Side-chain swaps in a minibinder against a DUF551 protein

The surface this binder covers on its target, a DUF551 domain-containing protein from Enterobacterales, is a patch of mostly hydrophobic strand residues bordered by loops. One loop carries histidines and asparagines, and another is rich in proline. The binder has 89 residues and meets the patch with two helices. Nothing here is measured: all structures and binding effects are computational predictions.

Target sequence: MSWISVDDELPKVTRSFELFIINSDKGIGVAYYSPHDGFKNVHINGSVQHSHHDITHWMQLPHPPASK

Starting binder: SELRMKQRLLRMMQEDFPLSTFIIRSYNEALRYIKEQLDLDPNDQEYLDAQRLVRMLRSNSIASLKMLGREIEDVKREVAALEAEAANQ

Predicted starting complex, target first:
């Protein structure tokens, strides 16, 4: 299990509505990622965040390999 | 006004609820996949670490969702009371 710094690499979206595990200044959570909007629909410590926080690292949520 | 503020809060909480349920379902799907991989190789440390992390995230989200559900019902009652008060003025 390894964190990826947002300064080194951003998520590659292989499916629509893909969730990523994120680390932030307020804790660990999940978010969607879009190349246009960045991280969105951020949840930290199990709660929806309505203001964006500094996301420093991410990692893939385990899932079956992408079909394409 | 207090009524408008409570109505906006209620709407926000009601929109948050299905997002949180979807995220919990996504954790369940991830845990199912992780279990399938661990059935194949029970000593795969990367999947064991992932299992522990996703279980923690899921536990936090379930706890928060239960609290949100109770809060939604509380705010609904507050809105109903304020609406009744406004109608009598």
């Amino acid at each position: 299990m390894s964190w990826i710094s947002v300064d080194d690499e951003l998520p590659k979206v292989t499916r629509s509505f893909e969730l990523f595990i994120i680390n932030s200044d307020k804790g660990i959570g999940v978010a969607y990622y879009s190349p246009h909007d960045g991280f969105k629909n951020v949840h930290i410590n199990g709660s929806v965040q309505h203001s964006h926080h500094d996301i420093t690292h991410w990692m893939q949520l385990p899932h079956p390999p992408a079909s394409k | 006004s207090e009524l408008r503020m409570k109505q906006r809060l209620l709407r926000m909480m009601q929109e948050d609820f299905p997002l949180s349920t979807f995220i919990i379902r996504s954790y369940n799907e991830a845990l199912r996949y992780i279990k399938e991989q661990l059935d194949l190789d029970p000593n795969d440390q990367e999947y064991l670490d992932a299992q522990r992390l996703v279980r923690m995230l899921r536990s936090n989200s379930i706890a928060s969702l239960k609290m949100l559900g109770r809060e939604i019902e509380d705010v609904k009652r507050e809105v109903a009371a304020l609406e009744a008060e406004a109608a009598n003025q």

On binder helix 1, Met12 touches target His50, while Asp16 hydrogen-bonds to that histidine and rests on target Val48. Binder Phe22 meets target Tyr32, Ile23 sits among target Leu19, Val30 and His43, and Tyr27 also meets Val30. Binder Ala30, Tyr33 and Ile34 cover the target's proline-rich loop, Leu61 to Pro65. On helix 2, Leu53 and Leu57 share target Ile21, and Ser64 hydrogen-bonds to the backbone of target Asn45. Each step swaps binder residues in the baseline, the best design so far.

Step 1. With Ile23Leu/Ala30Lys/Tyr33Leu/Val54Ala, the modelled complex seems far more loosely bound. The binder has no reliable placement, so its new contacts are unknown. A long, charged lysine facing target Leu61 and the loss of the ring along the prolines are both plausible causes.

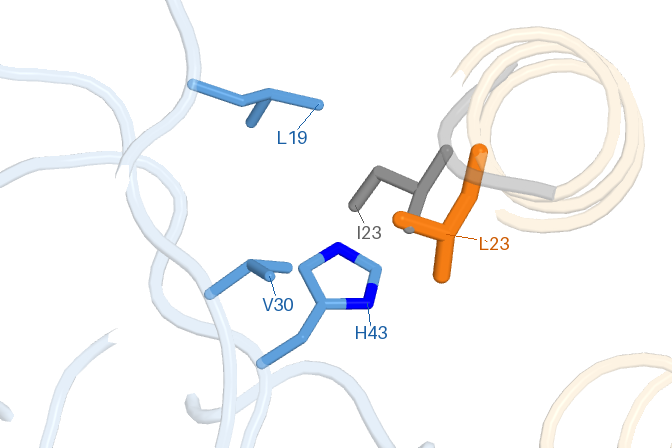
Ile23Leu, laid onto the earlier pose, with the old side chain gray, the new one orange and target Leu19, Val30 and His43 blue. The close-ups each come from a single predicted structure, whose polar contacts are dashed; some don't hold up in repeat predictions, and the text doesn't count them.

Step 2. The interaction between the target and the Leu19Asn/Tyr33His/Ala50Phe variant is predicted to suffer. Tyr33 lies along target Pro62 through Pro65, whereas histidine only grazes Pro62 and His63. Asn19 loses a faint contact with target His43. Phe50 gains packing against target Met1, Ile21, Met59 and Pro62, apparently without compensating. Aromatic rings stack well on proline, so the smaller, more polar ring at 33 may be the main cost.

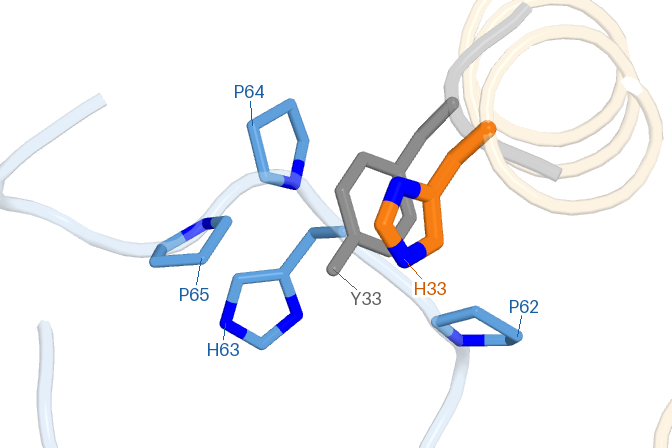
Tyr33His beside target Pro62, His63, Pro64 and Pro65.

Step 3. The Asp16Leu/Glu46Ile/Leu53Ile variant's predicted affinity decreases sharply, and no dependable complex emerges. Leucine cannot make Asp16's hydrogen bond to target His50, and isoleucine, branching nearer the backbone, may fit less well than Leu53 against target Ile21 and Met59. Neither effect is isolated.

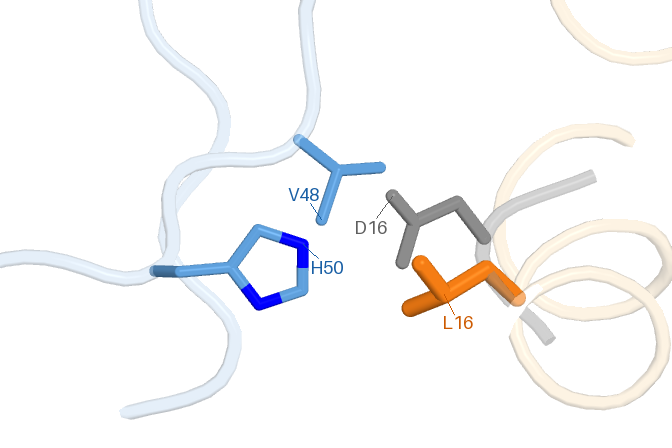
Asp16Leu with target Val48 and His50.

Step 4. Should Phe22Tyr/Tyr27Ser/Tyr33Arg be adopted, the target is expected to be held much more weakly. The binding geometry becomes uncertain. Two rings, one on target Val30 and one along the proline-rich loop, give way to polar side chains, which probably removes too much hydrophobic cover.

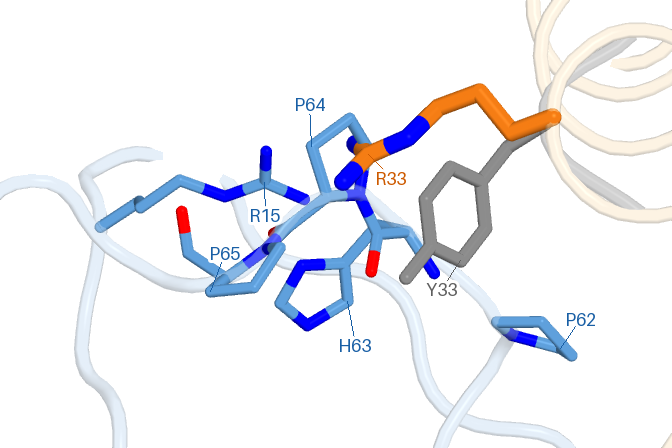
Tyr33Arg, laid onto the earlier pose, with target Arg15 and Pro62 through Pro65.

Step 5. The binder with Ser20Asp/Ile23Asp/Ser61Leu is predicted to bind less avidly than the baseline. The pose shifts: Asp23 forms a salt bridge with target Arg15, while Leu61 takes over target Val30 and His43. Binder Phe17 and Thr21 gain contacts, but Asp20 holds none, and Met12 and Asp16 let go of target His50. A charge at 23 seems unsuited to the hydrophobic site that isoleucine fills.

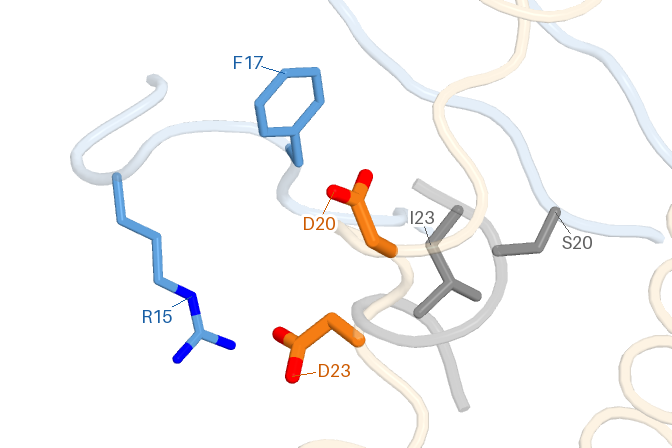
Ile23Asp and Ser20Asp with target Arg15 and Phe17, the old binder laid onto the new pose.

Step 6. With Ser20Asn/Ala30Val/Tyr33Thr/Val54Tyr, the computed complex seems much looser, with no settled arrangement. Threonine is probably too short to cover the target's prolines as Tyr33 does, and the extra bulk at 30 and 54 may crowd target Leu61.

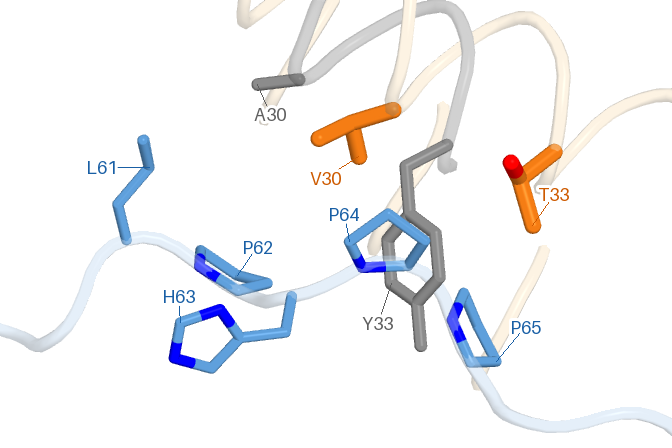
Tyr33Thr and Ala30Val with target Leu61 through Pro65.

Step 7. The predicted interaction between the target and the Phe22Leu/Tyr33Lys/Asp49Leu variant suffers badly, leaving no trustworthy contacts to inspect. Asp49 only brushes target Met1 in the baseline, so suspicion falls on the lost rings. Every variant lacking Tyr33 has fared poorly, though always with other swaps present.

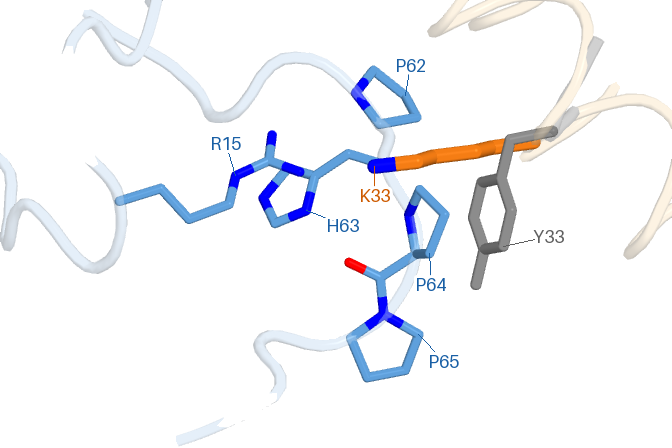
Tyr33Lys, laid onto the earlier pose, with target Arg15 and Pro62 through Pro65.

Step 8. The Met12Phe/Ser26Gly/Leu53Gly/Ser61Arg variant's computed affinity decreases steeply, and its position on the target is unresolved. Glycine at 53 removes the side chain that covers target Met1, Ile21 and Met59. A new glycine in each helix may also destabilize the binder itself.

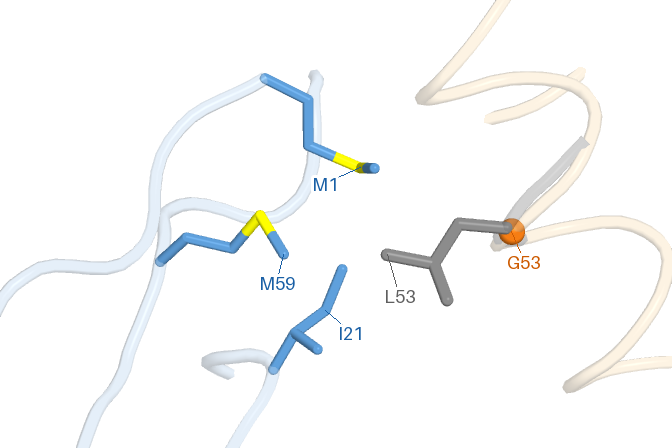
Leu53Gly, laid onto the earlier pose, with target Met1, Ile21 and Met59.

Step 9. Should Ile23Thr/Ala50Lys/Leu53His be adopted, the target is predicted to be held far more weakly. No clear binding mode appears. Ile23 and Leu53 both cover hydrophobic strand residues, and burying polar replacements there likely costs hydrogen bonds to water with little in return.

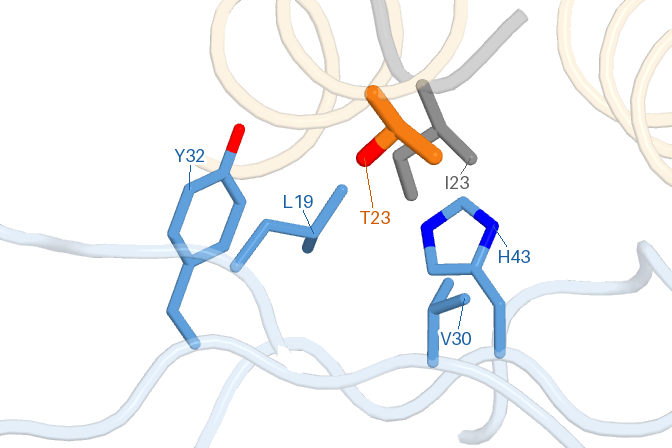
Ile23Thr with target Leu19, Val30, Tyr32 and His43.

Step 10. The binder with Met12Leu/Ala30Gly/Leu57Phe/Ser64Ala is expected to bind much less avidly than the baseline, and it cannot be placed with confidence. All of these positions touch the target in the baseline. Phenylalanine may be too bulky against target Ile21 and Ile28, and glycine removes the methyl group facing target Leu61, but the blame cannot be apportioned.

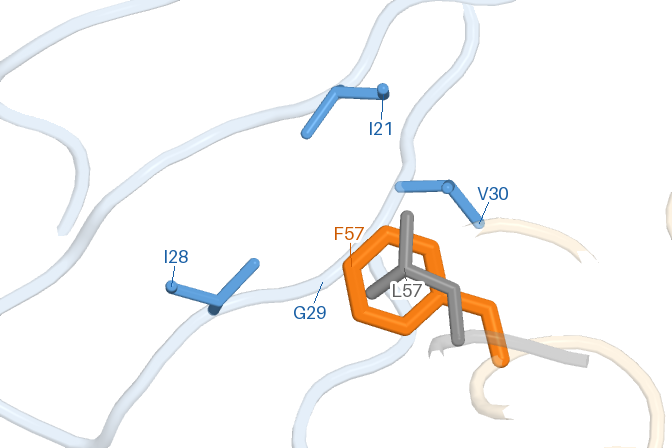
Leu57Phe with target Ile21, Ile28, Gly29 and Val30.

Step 11. With Ser20Thr/Ile23Ser/Leu53Trp, the modelled complex seems far more loosely bound and lacks a convincing pose. Serine probably underfills the site at target Leu19 and Val30, while tryptophan may overfill the one at target Ile21 and Met59. The starting design remains the baseline.

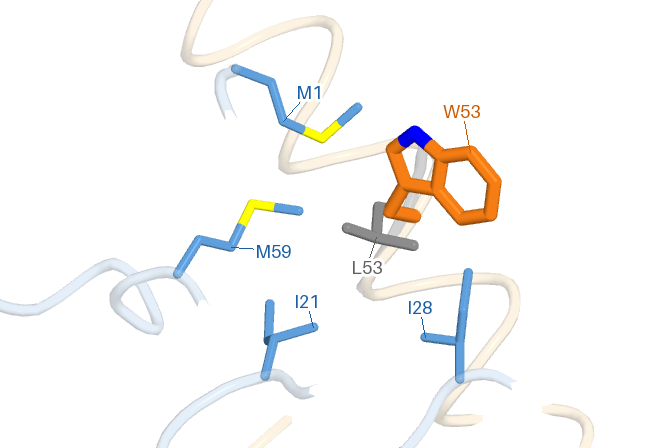
Leu53Trp, laid onto the earlier pose, with target Met1, Ile21, Ile28 and Met59.

Step 12. The interaction between the target and the Ser20Thr/Phe22Tyr/Tyr47Thr variant is predicted to benefit. Thr20 lightly touches target Gly46 as well as His43 and Val48, and binder Ser64 gains a hydrogen bond to the Gly46 backbone. Tyr22 loses steady contact with target Tyr32, and position 47 has no lasting contact before or after. Better seating on the Gly46 loop is possible, but the contacts explain little. All three swaps enter the baseline.

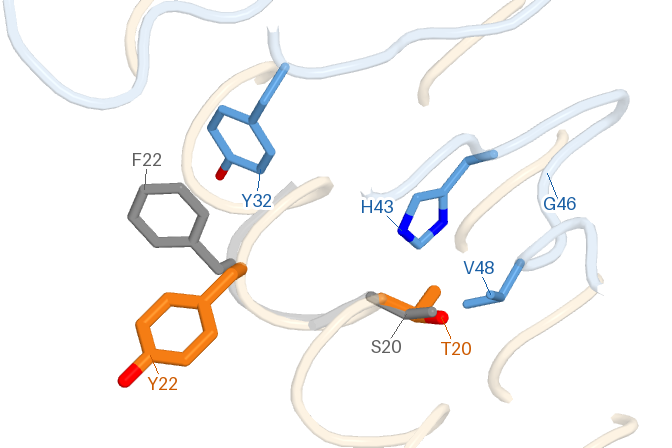
Ser20Thr and Phe22Tyr with target Tyr32, His43, Gly46 and Val48.

Step 13. The Tyr27Phe/Glu46Ala/Leu53Ala variant's predicted affinity decreases greatly, with no reliable structure for the complex. Phenylalanine keeps the ring at 27, and Glu46 only skims target Met1 in the baseline. The likeliest cause is therefore alanine at 53, too short to replace leucine against target Ile21 and Met59.

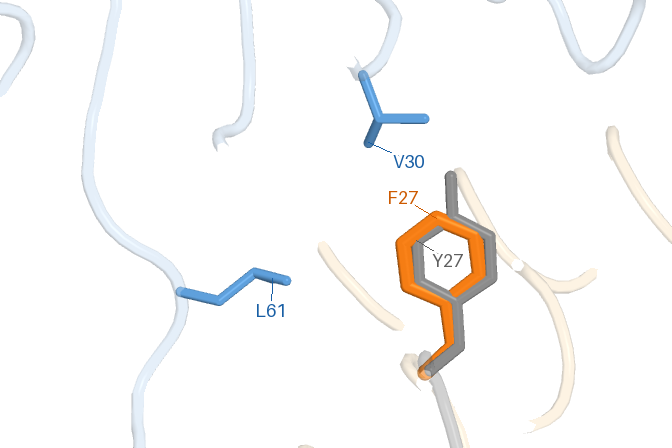
Tyr27Phe with target Val30 and Leu61.

Step 14. Should Leu19Phe/Ile23Leu/Glu46His/Ala50Val be adopted, the target is expected to be held about equally tightly. Leu23 keeps isoleucine's partners, suggesting that this swap is not the main problem in step 1. Phe19 adds target Tyr32 and His43 to its Asn41 contact, His46 hydrogen-bonds to the backbone of target Met1, and Val50 trades Met1 for target Pro62. Binder Ser64 loses a hydrogen bond to target Ser47. The extra packing brings no net gain, and the baseline stays.

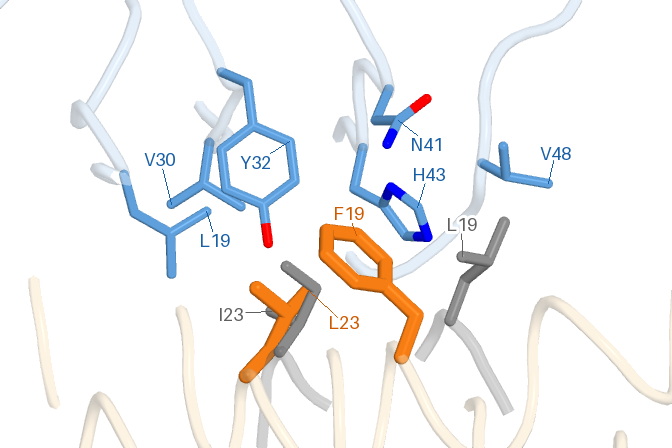
Ile23Leu and Leu19Phe with target Leu19, Val30, Tyr32, Asn41 and His43.

Step 15. The binder with Met12Glu/Thr20Lys/Ala50Asp/Ser61Asn is predicted to bind less avidly than the baseline. Lys20 and Asp50 gain hydrogen bonds to the target backbone at Gly46 and Met1, respectively. However, Glu12 leaves target His50, Asp16 moves its hydrogen bond to target His43, and Tyr27 and Leu53 lose target Val30 and Ile21. The new polar contacts apparently do not repay these losses.

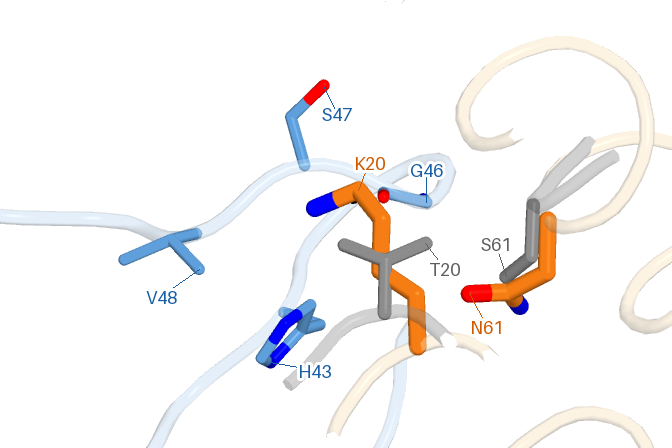
Thr20Lys and Ser61Asn with target His43, Gly46, Ser47 and Val48.

Step 16. With Ser26Glu, the modelled complex seems more tightly bound. Serine hardly reaches target Leu19 and Leu61, whereas the longer glutamate lies against Leu19. As a lone swap, it earns the credit. Its methylene groups probably supply the packing while the carboxylate stays accessible to water. Glu26 joins the baseline.

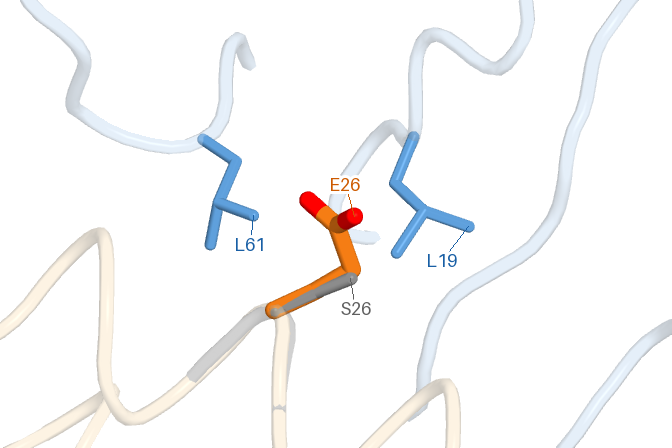
Ser26Glu with target Leu19 and Leu61.

Step 17. The computed interaction between the target and the Met12Leu/Glu46Ser/Leu57Lys variant suffers heavily, and the pose becomes indeterminate. In the baseline, Leu57 covers target Ile21 and Gly29, a nonpolar spot likely to disfavor lysine's charge. Serine may also be too short to keep the hydrogen bond that Glu46 now makes to the backbone of target Met1.

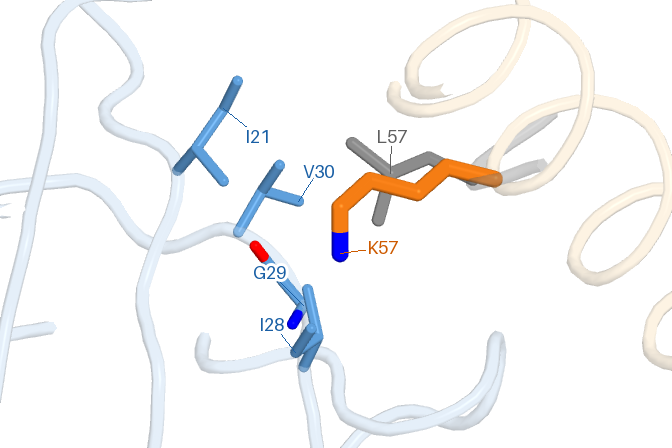
Leu57Lys, laid onto the earlier pose, with target Ile21, Ile28, Gly29 and Val30.

Step 18. The Leu19Ile/Tyr22Met/Tyr27Leu variant's predicted affinity increases. Position 19 moves from target Val48 to Asn41, Met22 brushes target Tyr32, and Leu27 touches target Val30 more lightly than tyrosine does. Elsewhere, Glu26 gains a salt bridge to target Arg15 and a hydrogen bond to Tyr32, and Thr20 settles against target His43, although some packing on target His50, Met59 and Pro65 is lost. Removing the bulky rings may let Glu26 reach its partners. The swaps are carried forward together.

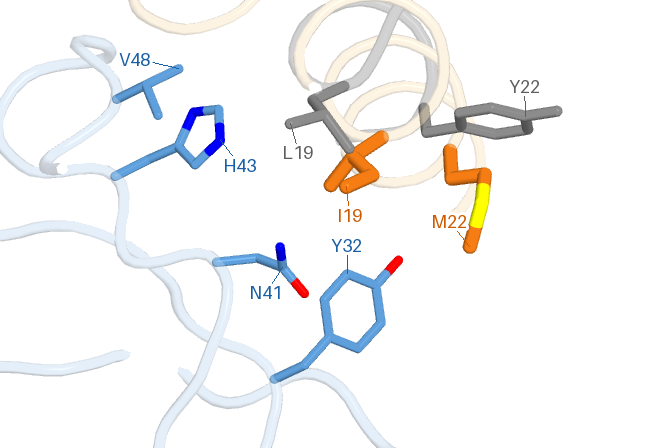
Leu19Ile and Tyr22Met with target Tyr32, Asn41, His43 and Val48.

Step 19. Should Thr21Ile/Leu48Gln/Ser61Asn/Ser64Gly be adopted, the target is expected to be held more tightly. Positions 21 and 48 make no lasting contact, Asn61 grazes target Val30, His43 and Gly46, and Gly64 gives up serine's hydrogen bond to the Gly46 backbone. Thr20 exchanges packing on His43 for a hydrogen bond, and binder Glu46 gains packing on target Met1. These small adjustments do not clearly explain the gain. All four swaps are kept.

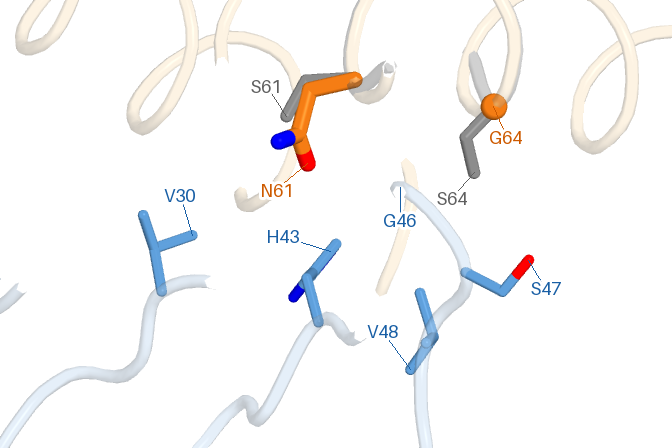
Ser64Gly and Ser61Asn with target Val30, His43, Gly46, Ser47 and Val48.

The best design overall combines the swaps of steps 12, 16, 18 and 19, with methionine superseding tyrosine at 22. It is predicted to bind far better than the start, through a confidently modelled interface.

Final binder: SELRMKQRLLRMMQEDFPITIMIIRELNEALRYIKEQLDLDPNDQETQDAQRLVRMLRSNNIAGLKMLGREIEDVKREVAALEAEAANQ

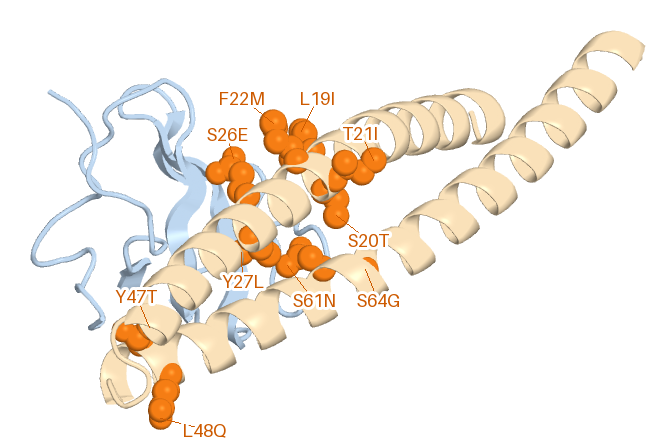
The whole final complex, with the target pale blue, the binder pale orange and the side chains that differ from the start as orange spheres.

The predictions favor medium-sized aliphatic side chains over the target's strands: isoleucine or leucine at binder position 23 against target Leu19 and Val30, and leucines at 53 and 57 against target Ile21. Along the proline-rich loop they favor keeping Tyr33 and a small Ala30, with Ile34 beside them. These preferences are inferred from grouped swaps.

Around that core, the best-supported choice is glutamate at 26, which lies on target Leu19 and, in the final design, pairs with target Arg15 and Tyr32. The favored designs also keep Met12 and Asp16 on target His50 and place threonine at 20 near target His43. Binder positions 19, 22, 27 and 64 allow more variety, and neither 22 nor 27 needs a ring.

The predictions disfavor polar or charged residues at 23, 53 and 57, large changes of size at 53, and removal of Tyr33. They also argue against gaining a hydrogen bond or salt bridge at the expense of the hydrophobic packing or the hold on target His50.